# How a Nanobody Meets the CdiI Immunity Protein

The surface covered here is mostly helical. On the target, E30, V33, D34, S37, Y38 and L41 form a stretch that mixes acidic, polar and greasy side chains. W25 lies at one edge, and Q112, E115 and A116 come from a separate part of the chain. The target is a CdiI immunity protein domain-containing protein from Burkholderiaceae.

Target sequence: MHPNESALNSPSEKEAGLNSDNLPWIHSFETYVDFISYVLLSAPDDFPYEDFLRDDQQMNLDKAFDELRNGLVFVETRVKGAEILSRLKSLLDDSFLAYQEGNESTAAHLLQDFEAAVLRASR

The binder is a nanobody, a single antibody domain that makes contact mainly through three loops, CDR1, CDR2 and CDR3. Its residues are numbered sequentially along the chain shown.

Starting design: QVQLVESGGGSVQPGESLRLSCQASGRDIELSLLAWYRQAPGKQRELVARIFRYGTTSYGDSAWGRFTISRDNTRNTVYLQMTSLNVEDTAVYYCNGFFRELSGGFILGEYWGRGTQVTVSS

Predicted structure:
């Protein structure tokens, strides 16, 4: 997949991020929610291969879930209380484990529960 | 029931532009994940472009730099603007969408259009 051109591709953010340890296209609540959908469509093993990236830069299940965890900073400002944030982290952890165990249907449902909780937490 | 109907296909010469439309019915597209795929004769179907609910897009290698996916939620339509067409773009183009099912919104249902033919020839 080539870099996209809409909300993820604001000129300054696109140029700064692709070659770093962070995914360049997650820079807001909206792009975070879109990334959840990207993971739902791609996990566990259908992540697009990008010819312009080295093998160690390719997206995979582990990196996708690292980005989901790191991106919670964009949700934290909308969440009321540490309990909701703790539940969100648990849903991510449980989904990740289920994917790793080959329980794809369970994993996807947990990630969808995560998505719903994120959307509900937004004001 | 969700239905996706493509239009705008046709025959064009190399270098020309074409705009494909996909009209959804049965459900609003506002929260859906929409895409264009294509299949050329003798080839596997491939992703051309995808647009997520908040407007994030991604493009397949063949479309990068030349095609633009967009959505108009008020018209319940997704578009593919194709420019600089060449013979290798000849294919049937399919609209694809993932819609949240009514039973609680926890399952994405996948839907396909019947396709529209794009032919690029001199």
């Amino acid at each position: 997949m080539h870099p996209n051109e809409s909300a993820l591709n604001s000129p300054s953010e696109k140029e700064a991020g692709l070659n770093s340890d962070n995914l360049p296209w997650i820079h807001s609540f909206e792009t975070y929610v879109d990334f959840i959908s990207y993971v739902l469509l791609s996990a566990p093993d259908d992540f697009p291969y990008e010819d312009f990236l080295r093998d160690d830069q390719q997206m995979n299940l582990d990196k996708a879930f690292d980005e989901l965890r790191n991106g919670l900073v964009f949700v934290e400002t909308r969440v009321k209380g540490a309990e909701i944030l703790s539940r969100l982290k648990s849903l991510l952890d449980d989904s990740f484990l289920a994917y790793q165990e080959g329980n794809e249907s369970t994993a996807a449902h947990l990630l969808q529960d995560f998505e719903a909780a994120v959307l509900r937490a937004s004001r | 029931q969700v239905q996706l109907v493509e239009s705008g296909g046709g025959s064009v010469q190399p270098g020309e532009s074409l705009r494909l439309s996909c009209q959804a019915s049965g459900r609003d597209i506002e929260l859906s994940l929409l895409a264009w795929y294509r299949q050329a004769p003798g080839k596997q179907r491939e992703l051309v472009a995808r647009i997520f609910r908040y407007g994030t897009t991604s493009y397949g290698d063949s479309a990068w730099g030349r095609f633009t996916i967009s959505r108009d939620n008020t018209r319940n339509t997704v578009y593919l603007q194709m420019t600089s067409l060449n013979v290798e773009d000849t294919a049937v183009y399919y609209c694809n969408g993932f819609f949240r099912e009514l039973s609680g919104g926890f399952i994405l249902g996948e839907y396909w259009g019947r396709g529209t033919q794009v032919t690029v020839s001199s």

Every structure and binding outcome described here is computed, not measured in a laboratory.

## CDR1 and CDR2 along the D34 helix

What happens if L33Q+Y54H+R100N enter the starting design together? In CDR1, L33 packs against the target's S37 and L41. In CDR2, Y54 lies against E30, V33 and D34, with a backbone hydrogen bond to D34. In CDR3, R100 forms a salt bridge with E115. The combination is predicted to be strongly damaging, so the starting design remains the working design. The model offers no reliable placement for the new side chains. One possible contributor is polar Q33 facing greasy L41, but the three effects cannot be separated.

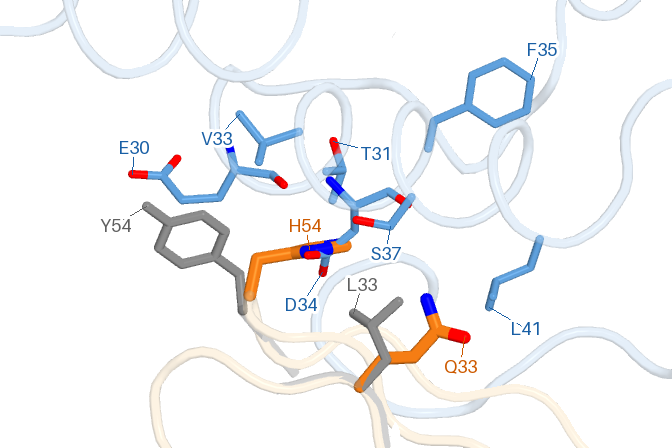
Y54H and L33Q laid onto the earlier design's pose, near target residues E30, V33, D34, S37 and L41; old side chains are gray, new ones orange and the target's residues blue. Only one of the repeated predictions is pictured each time, with dashes for its possible hydrogen bonds; the text counts only contacts that most of the models share.

Does Y54H fare differently beside T56V? T56, also in CDR2, packs against the target's W25 and D34 and hydrogen-bonds to D34 through both backbone and side chain. This pair is predicted to be damaging, and the working design is unchanged. Its contacts cannot be read with confidence. Valine has no hydroxyl to replace threonine's side-chain bond to D34, which may contribute alongside the change at 54.

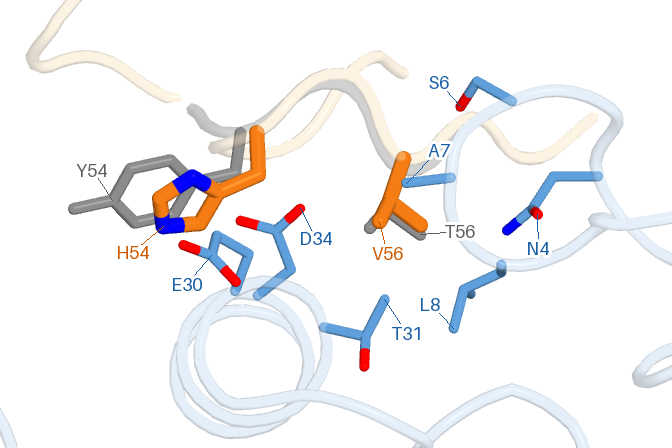
T56V and Y54H laid onto the earlier design's pose, with target residues N4, E30, T31 and D34 among those drawn.

What does the single substitution Y59H do? Y59, near the end of CDR2, has no steady contact with the target. The change is predicted to be tolerated, with binding about the same, and it is not carried forward. The pose shifts and H59 comes only marginally near the target's H2 and E50. With so little contact before or after, a small effect is unsurprising.

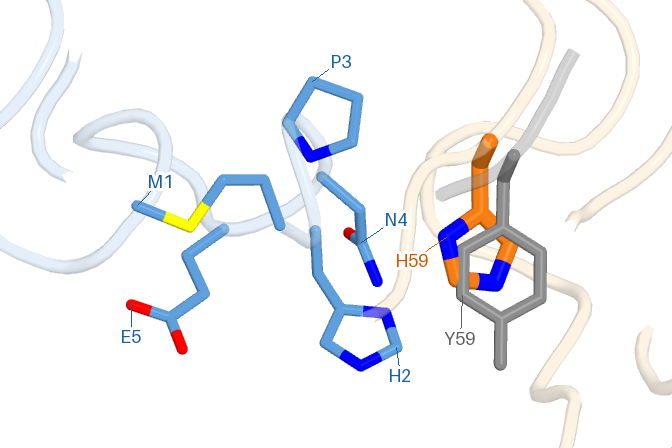
Y59H near target residues M1, H2, P3, N4 and E5.

## CDR1 and CDR3 around L41

Can L33I+F98S keep hold of L41? L33 touches the target's S37 and L41, while F98 in CDR3 packs on L41 from another loop. Together the substitutions are predicted to be damaging, and the working design stands. No dependable contacts emerge for either new residue. Serine is small and polar, so it probably covers L41 less well than phenylalanine, though the pair does not isolate that effect.

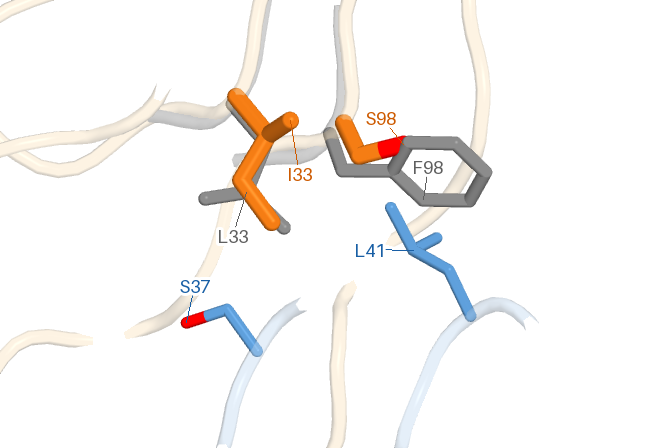
L33I and F98S near target residues S37 and L41.

What if L33I is paired with T56S instead? L33 still meets S37 and L41, and T56 still bonds to D34 while touching W25. This design is predicted to be advantageous, and both substitutions enter the working design. I33 keeps the contacts of L33. S56 keeps both kinds of hydrogen bond to D34 but no longer packs on W25. The pose shifts, yet these contacts do not explain the gain, nor show which substitution deserves credit.

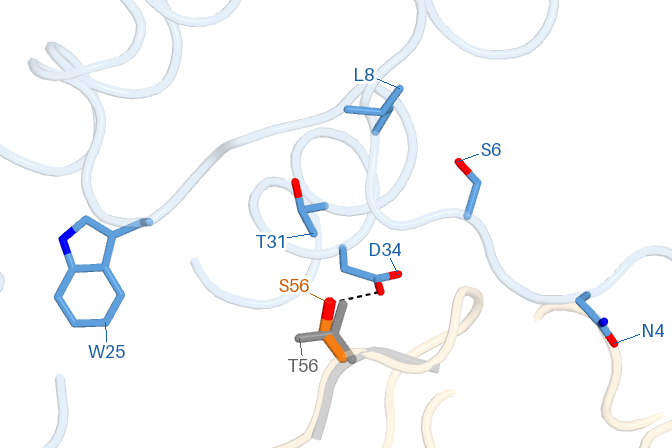
T56S near target residues N4, W25, T31 and D34.

How does the new working design respond to F98K? F98 packs on the target's L41. Lysine here is predicted to be strongly damaging, so F98 stays. K98 still packs on L41 and adds a hydrogen bond to the backbone of the target's D46. In the shifted pose, the binder's R50 leaves L41 for a salt bridge with E50, F52 loses S37, and I33 gains Y38. The binder's E46 also moves close to D51, a pairing of like charges. Lost packing may outweigh the new polar contacts, but the mixture leaves that uncertain.

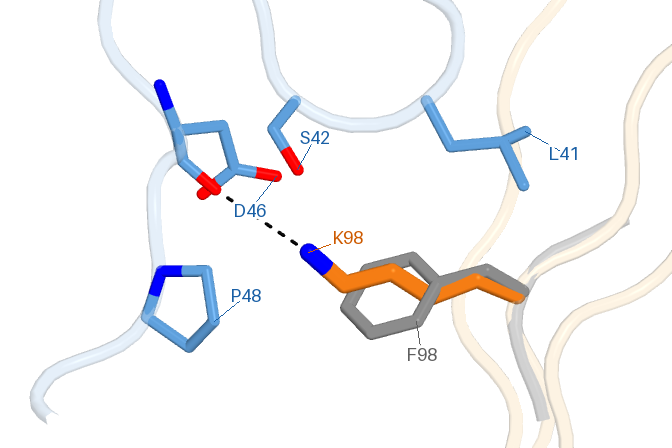
F98K near target residues L41, S42, D46 and P48, with the old binder laid onto the new pose.

## CDR2 at D34, with the far side of CDR3

What follows from S56N+I107G+L108V? S56 hydrogen-bonds to and packs on the target's D34. In CDR3, I107 sits lightly against H109 and Q112, and L108 lightly against Q112. The trio is predicted to be strongly damaging, leaving the working design intact. None of the new residues has a trustworthy modelled contact. Asparagine is bulkier than serine, and glycine removes isoleucine's side chain; either could matter, but the design cannot say which does.

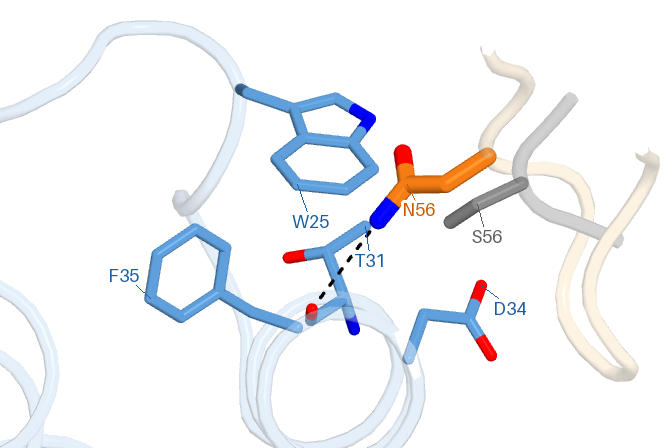
S56N near target residues W25, T31, D34 and F35.

With acidic E30 and D34 nearby, what does Y54R do on its own? Y54 packs on both of them and on V33, and its backbone bonds to D34. The substitution is predicted to be strongly damaging, and Y54 remains. R54 has no reliable pose. The likely lesson is that positive charge does not make up for the lost aromatic ring, even beside acidic residues.

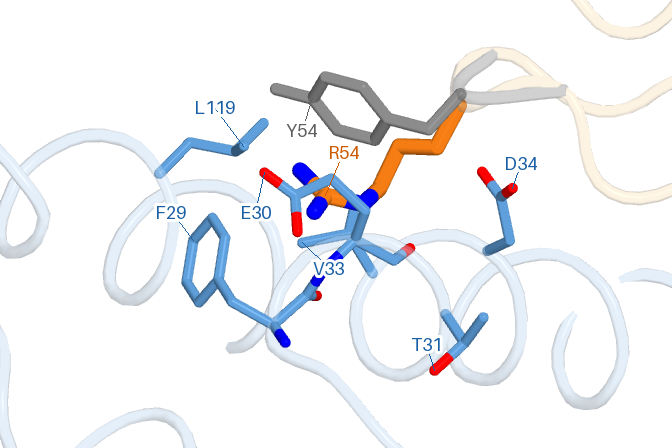
Y54R laid onto the earlier design's pose, near target residues F29, E30, V33, D34 and L119.

Would larger or stiffer residues suit this region, as in R53P+Y54W+F98Y? R53 has a backbone hydrogen bond to D34 and a salt bridge with E115. Y54 covers E30, V33 and D34, and F98 covers L41. The set is predicted to be strongly damaging and is not carried forward. Its new contacts are unresolved. Proline restricts the backbone, which could disturb the bond at 53, but the other two changes may be just as important.

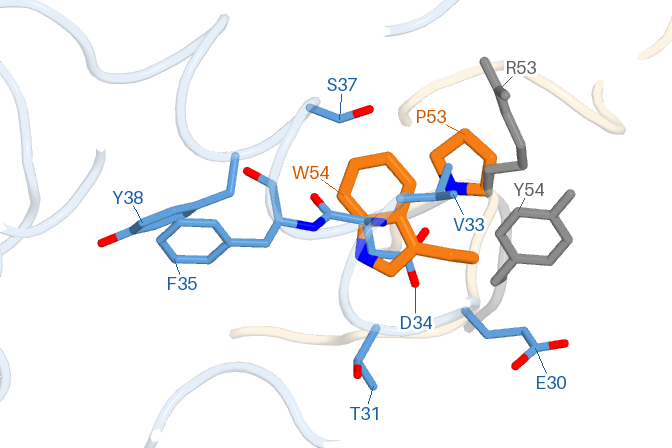
Y54W and R53P laid onto the earlier design's pose, near target residues E30, V33, D34, S37 and Y38.

What becomes of the D34 contacts under Y54H+S56G? Y54 supplies packing and a backbone bond there; S56 adds packing and bonds from both backbone and side chain. The pair is predicted to be strongly damaging, so the working design holds. The model does not settle on a clear arrangement. Glycine cannot supply serine's side-chain hydrogen bond, a plausible part of the loss, although Y54H is present too.

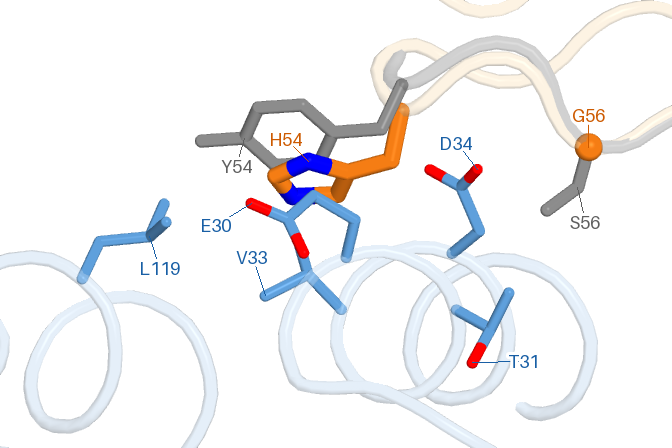
Y54H and S56G laid onto the earlier design's pose, near target residues E30, T31, V33, D34 and L119.

## The outer part of CDR2, with CDR3

What changes with R53I+S58M+G105I? R53 bonds to D34 through its backbone and to E115 through its charge. S58 only grazes the target's E50, and G105 in CDR3 has no steady contact. The combination is predicted to be advantageous, and all three substitutions join the working design. I53 keeps the backbone bond to D34 but gives up the salt bridge. M58 packs on M1, W25 and Y38, while I105 still lacks a steady contact. As the pose shifts, L47 reaches M1, and T57 packs on N4 and forms a backbone-to-backbone bond with it. Greasy contact by M58 probably helps, though the trio shares the credit.

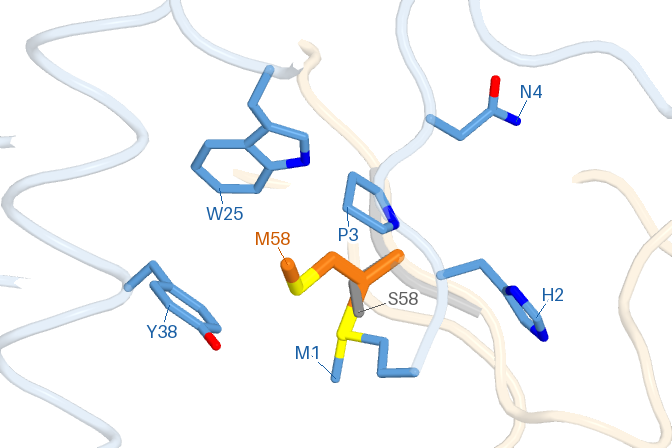
S58M near target residues M1, H2, N4, W25 and Y38, with the old binder laid onto the new pose.

Does F98K behave the same way in this updated design? F98 is still packed on the target's L41. This time the lysine is predicted to be tolerated, with no clear change, and the working design keeps F98. K98 again packs on L41 and bonds to the backbone of D46. R50 loses L41 and the binder's F52 loses S37, while L47 trades M1 for the target's F52. These exchanges resemble the earlier ones, so the contacts alone do not explain the milder outcome.

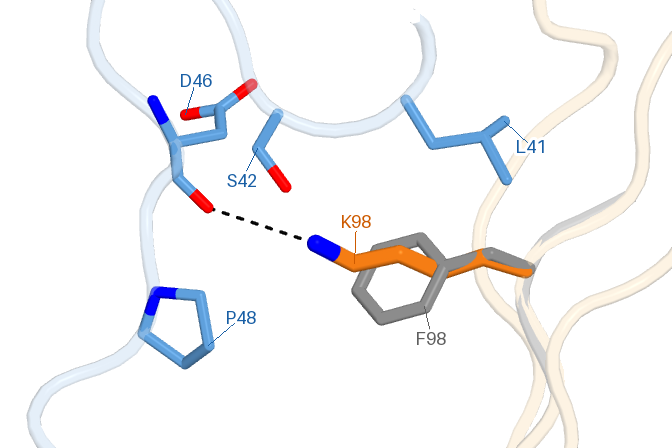
F98K in the updated design, near target residues L41, S42, D46 and P48, with the old binder laid onto the new pose.

## The middle of CDR2, from S37 to N4

How much rests on the side chains altered by F52G+Y59F? The binder's F52 packs on D34, S37 and Y38; Y59 now shares a backbone-to-backbone hydrogen bond with H2. The pair is predicted to be strongly damaging, and neither change is kept. No firm contacts can be assigned afterwards. Glycine removes the whole aromatic side chain at 52, a likely but not isolated cause.

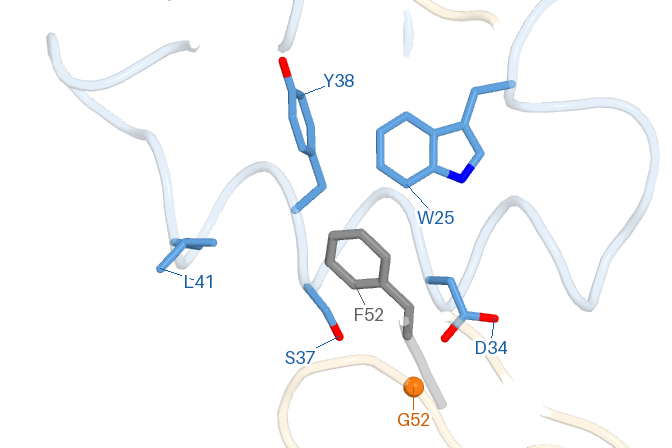
F52G near target residues W25, D34, S37, Y38 and L41.

And if position 52 becomes acidic, in F52D+T57Y? F52 has the same three partners, while T57 packs on N4 and bonds to it through backbone and side chain. This design, too, is predicted to be strongly damaging; the working design does not change. The resulting pose is unclear. D52 would bring negative charge toward the target's D34, which may be unfavorable, but the larger residue at 57 clouds the inference.

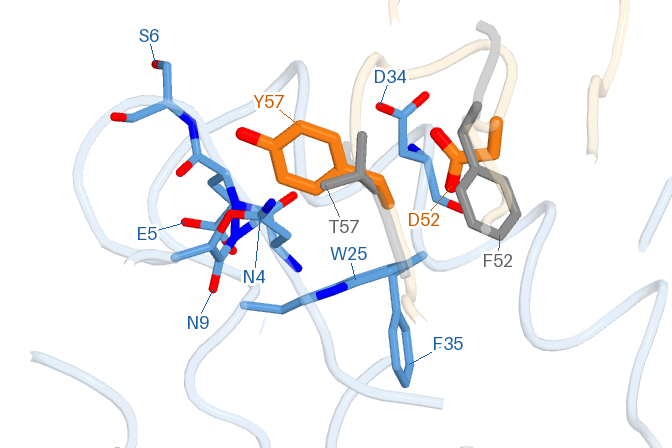
T57Y and F52D laid onto the earlier design's pose, near target residues N4, E5, W25, D34 and F35.

Can another aromatic serve at 54, in Y54W+T57K? Y54 packs on E30 and V33 and keeps its backbone bond to D34; T57 holds N4. The outcome is predicted to be strongly damaging, and both original residues stay. Neither replacement has a dependable placement. Tryptophan is aromatic but larger than tyrosine, so size may matter at 54, with T57K as a possible second cause.

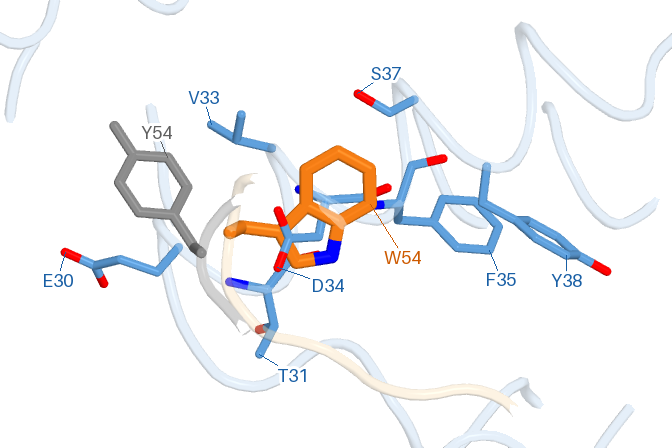
Y54W laid onto the earlier design's pose, near target residues E30, V33, D34, S37 and Y38.

## CDR3 and CDR2 between E115 and S37

What does R100A do to the CDR3 contact with E115? R100 makes a salt bridge there. Alone, the substitution is predicted to be advantageous, and A100 enters the working design. Alanine has no steady target contact, so the salt bridge is gone. The pose shifts and Y54 gains packing on L119, which may compensate in part.

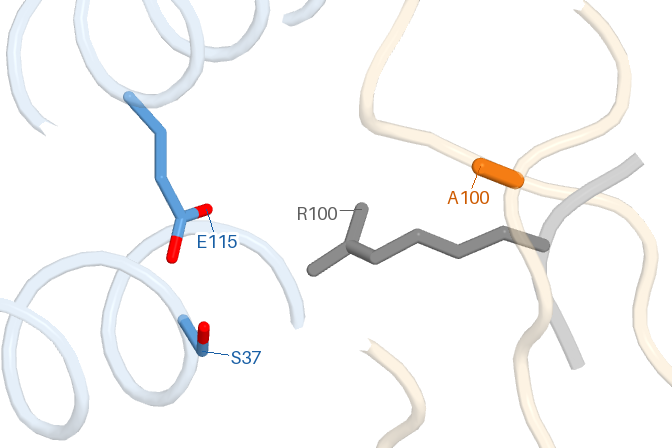
R100A near target residues S37 and E115.

With A100 in place, how does F98K fare? F98 packs on L41, as before. The change is predicted to be damaging, and phenylalanine remains. K98 bonds to the backbone of D46 but no longer packs on L41, in a pose that differs from the working design's. Losing that greasy contact is a reasonable explanation.

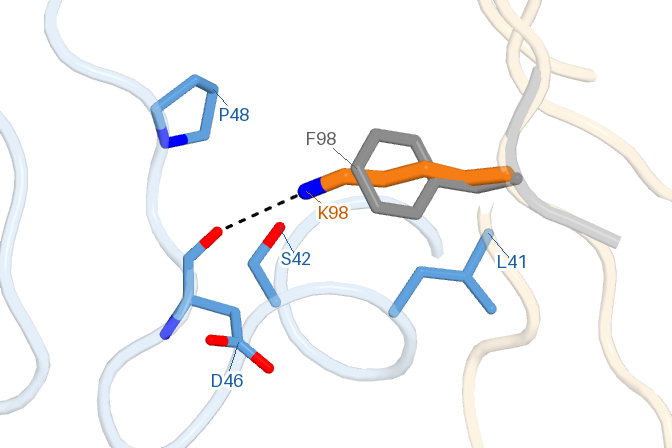
F98K beside A100's version of the binder, near target residues L41, S42, D46 and P48, with the old binder laid onto the new pose.

Is a greasy but non-aromatic side chain enough at 52, as in F52L? F52 covers the target's D34, S37 and Y38. Leucine is predicted to be damaging, so F52 is retained. L52 still packs on D34 but loses S37 and Y38. The shift also separates the binder's D61 from like-charged D51, yet that apparent relief does not rescue the design. Leucine's smaller, non-aromatic side chain probably covers less of the surface.

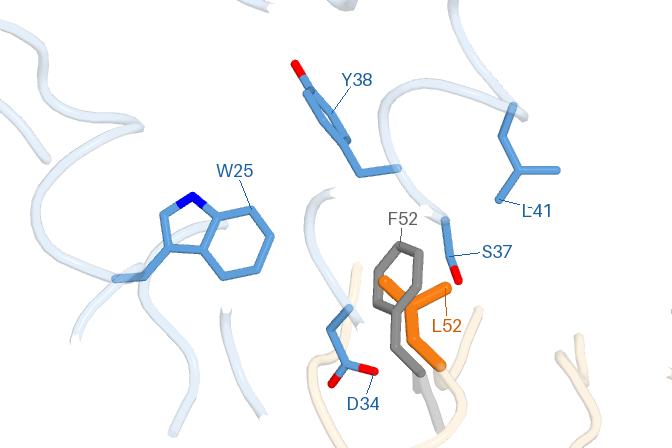
F52L near target residues W25, D34, S37, Y38 and L41.

The best design overall is therefore the one completed by R100A. It carries L33I, R53I, T56S, S58M, R100A and G105I, and is predicted to bind far better than the starting design.

Final design: QVQLVESGGGSVQPGESLRLSCQASGRDIELSILAWYRQAPGKQRELVARIFIYGSTMYGDSAWGRFTISRDNTRNTVYLQMTSLNVEDTAVYYCNGFFAELSGIFILGEYWGRGTQVTVSS

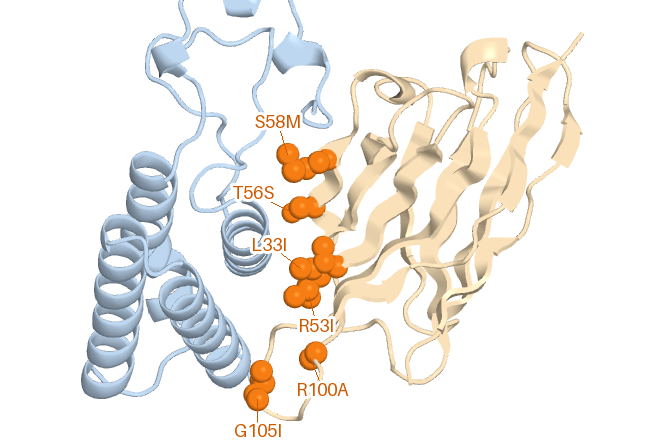
The whole final complex, with the target pale blue, the binder pale orange and the side chains that differ from the start shown as orange spheres.

## What this target wants from a binder

The predictions favor a CDR2 that lies closely along the target's D34 helix. Position 54 wants tyrosine: arginine fails alone, and histidine and tryptophan fail in every combination tried. Position 52 wants phenylalanine, since leucine alone is damaging and glycine and aspartate appear only in poor combinations. Position 56 suits a small residue with a hydroxyl, which can bond to D34; valine, asparagine and glycine all occur in losing groups, so their separate effects remain open.

Around L41, the predictions favor isoleucine or leucine at 33 and phenylalanine at 98. Lysine at 98 ranges from tolerated to strongly damaging as the rest of the design changes, so it is a risk without a predicted benefit. Methionine at 58 offers greasy contact with M1, W25 and Y38, though its gain is shared with R53I and G105I.

Charge deserves caution. Salt bridges to E115 look dispensable: R100A is advantageous alone, and R53I belongs to an advantageous group. The pattern to avoid is trading well-packed aromatic side chains for charged or much smaller ones, even where an acidic neighbor seems to invite a positive charge.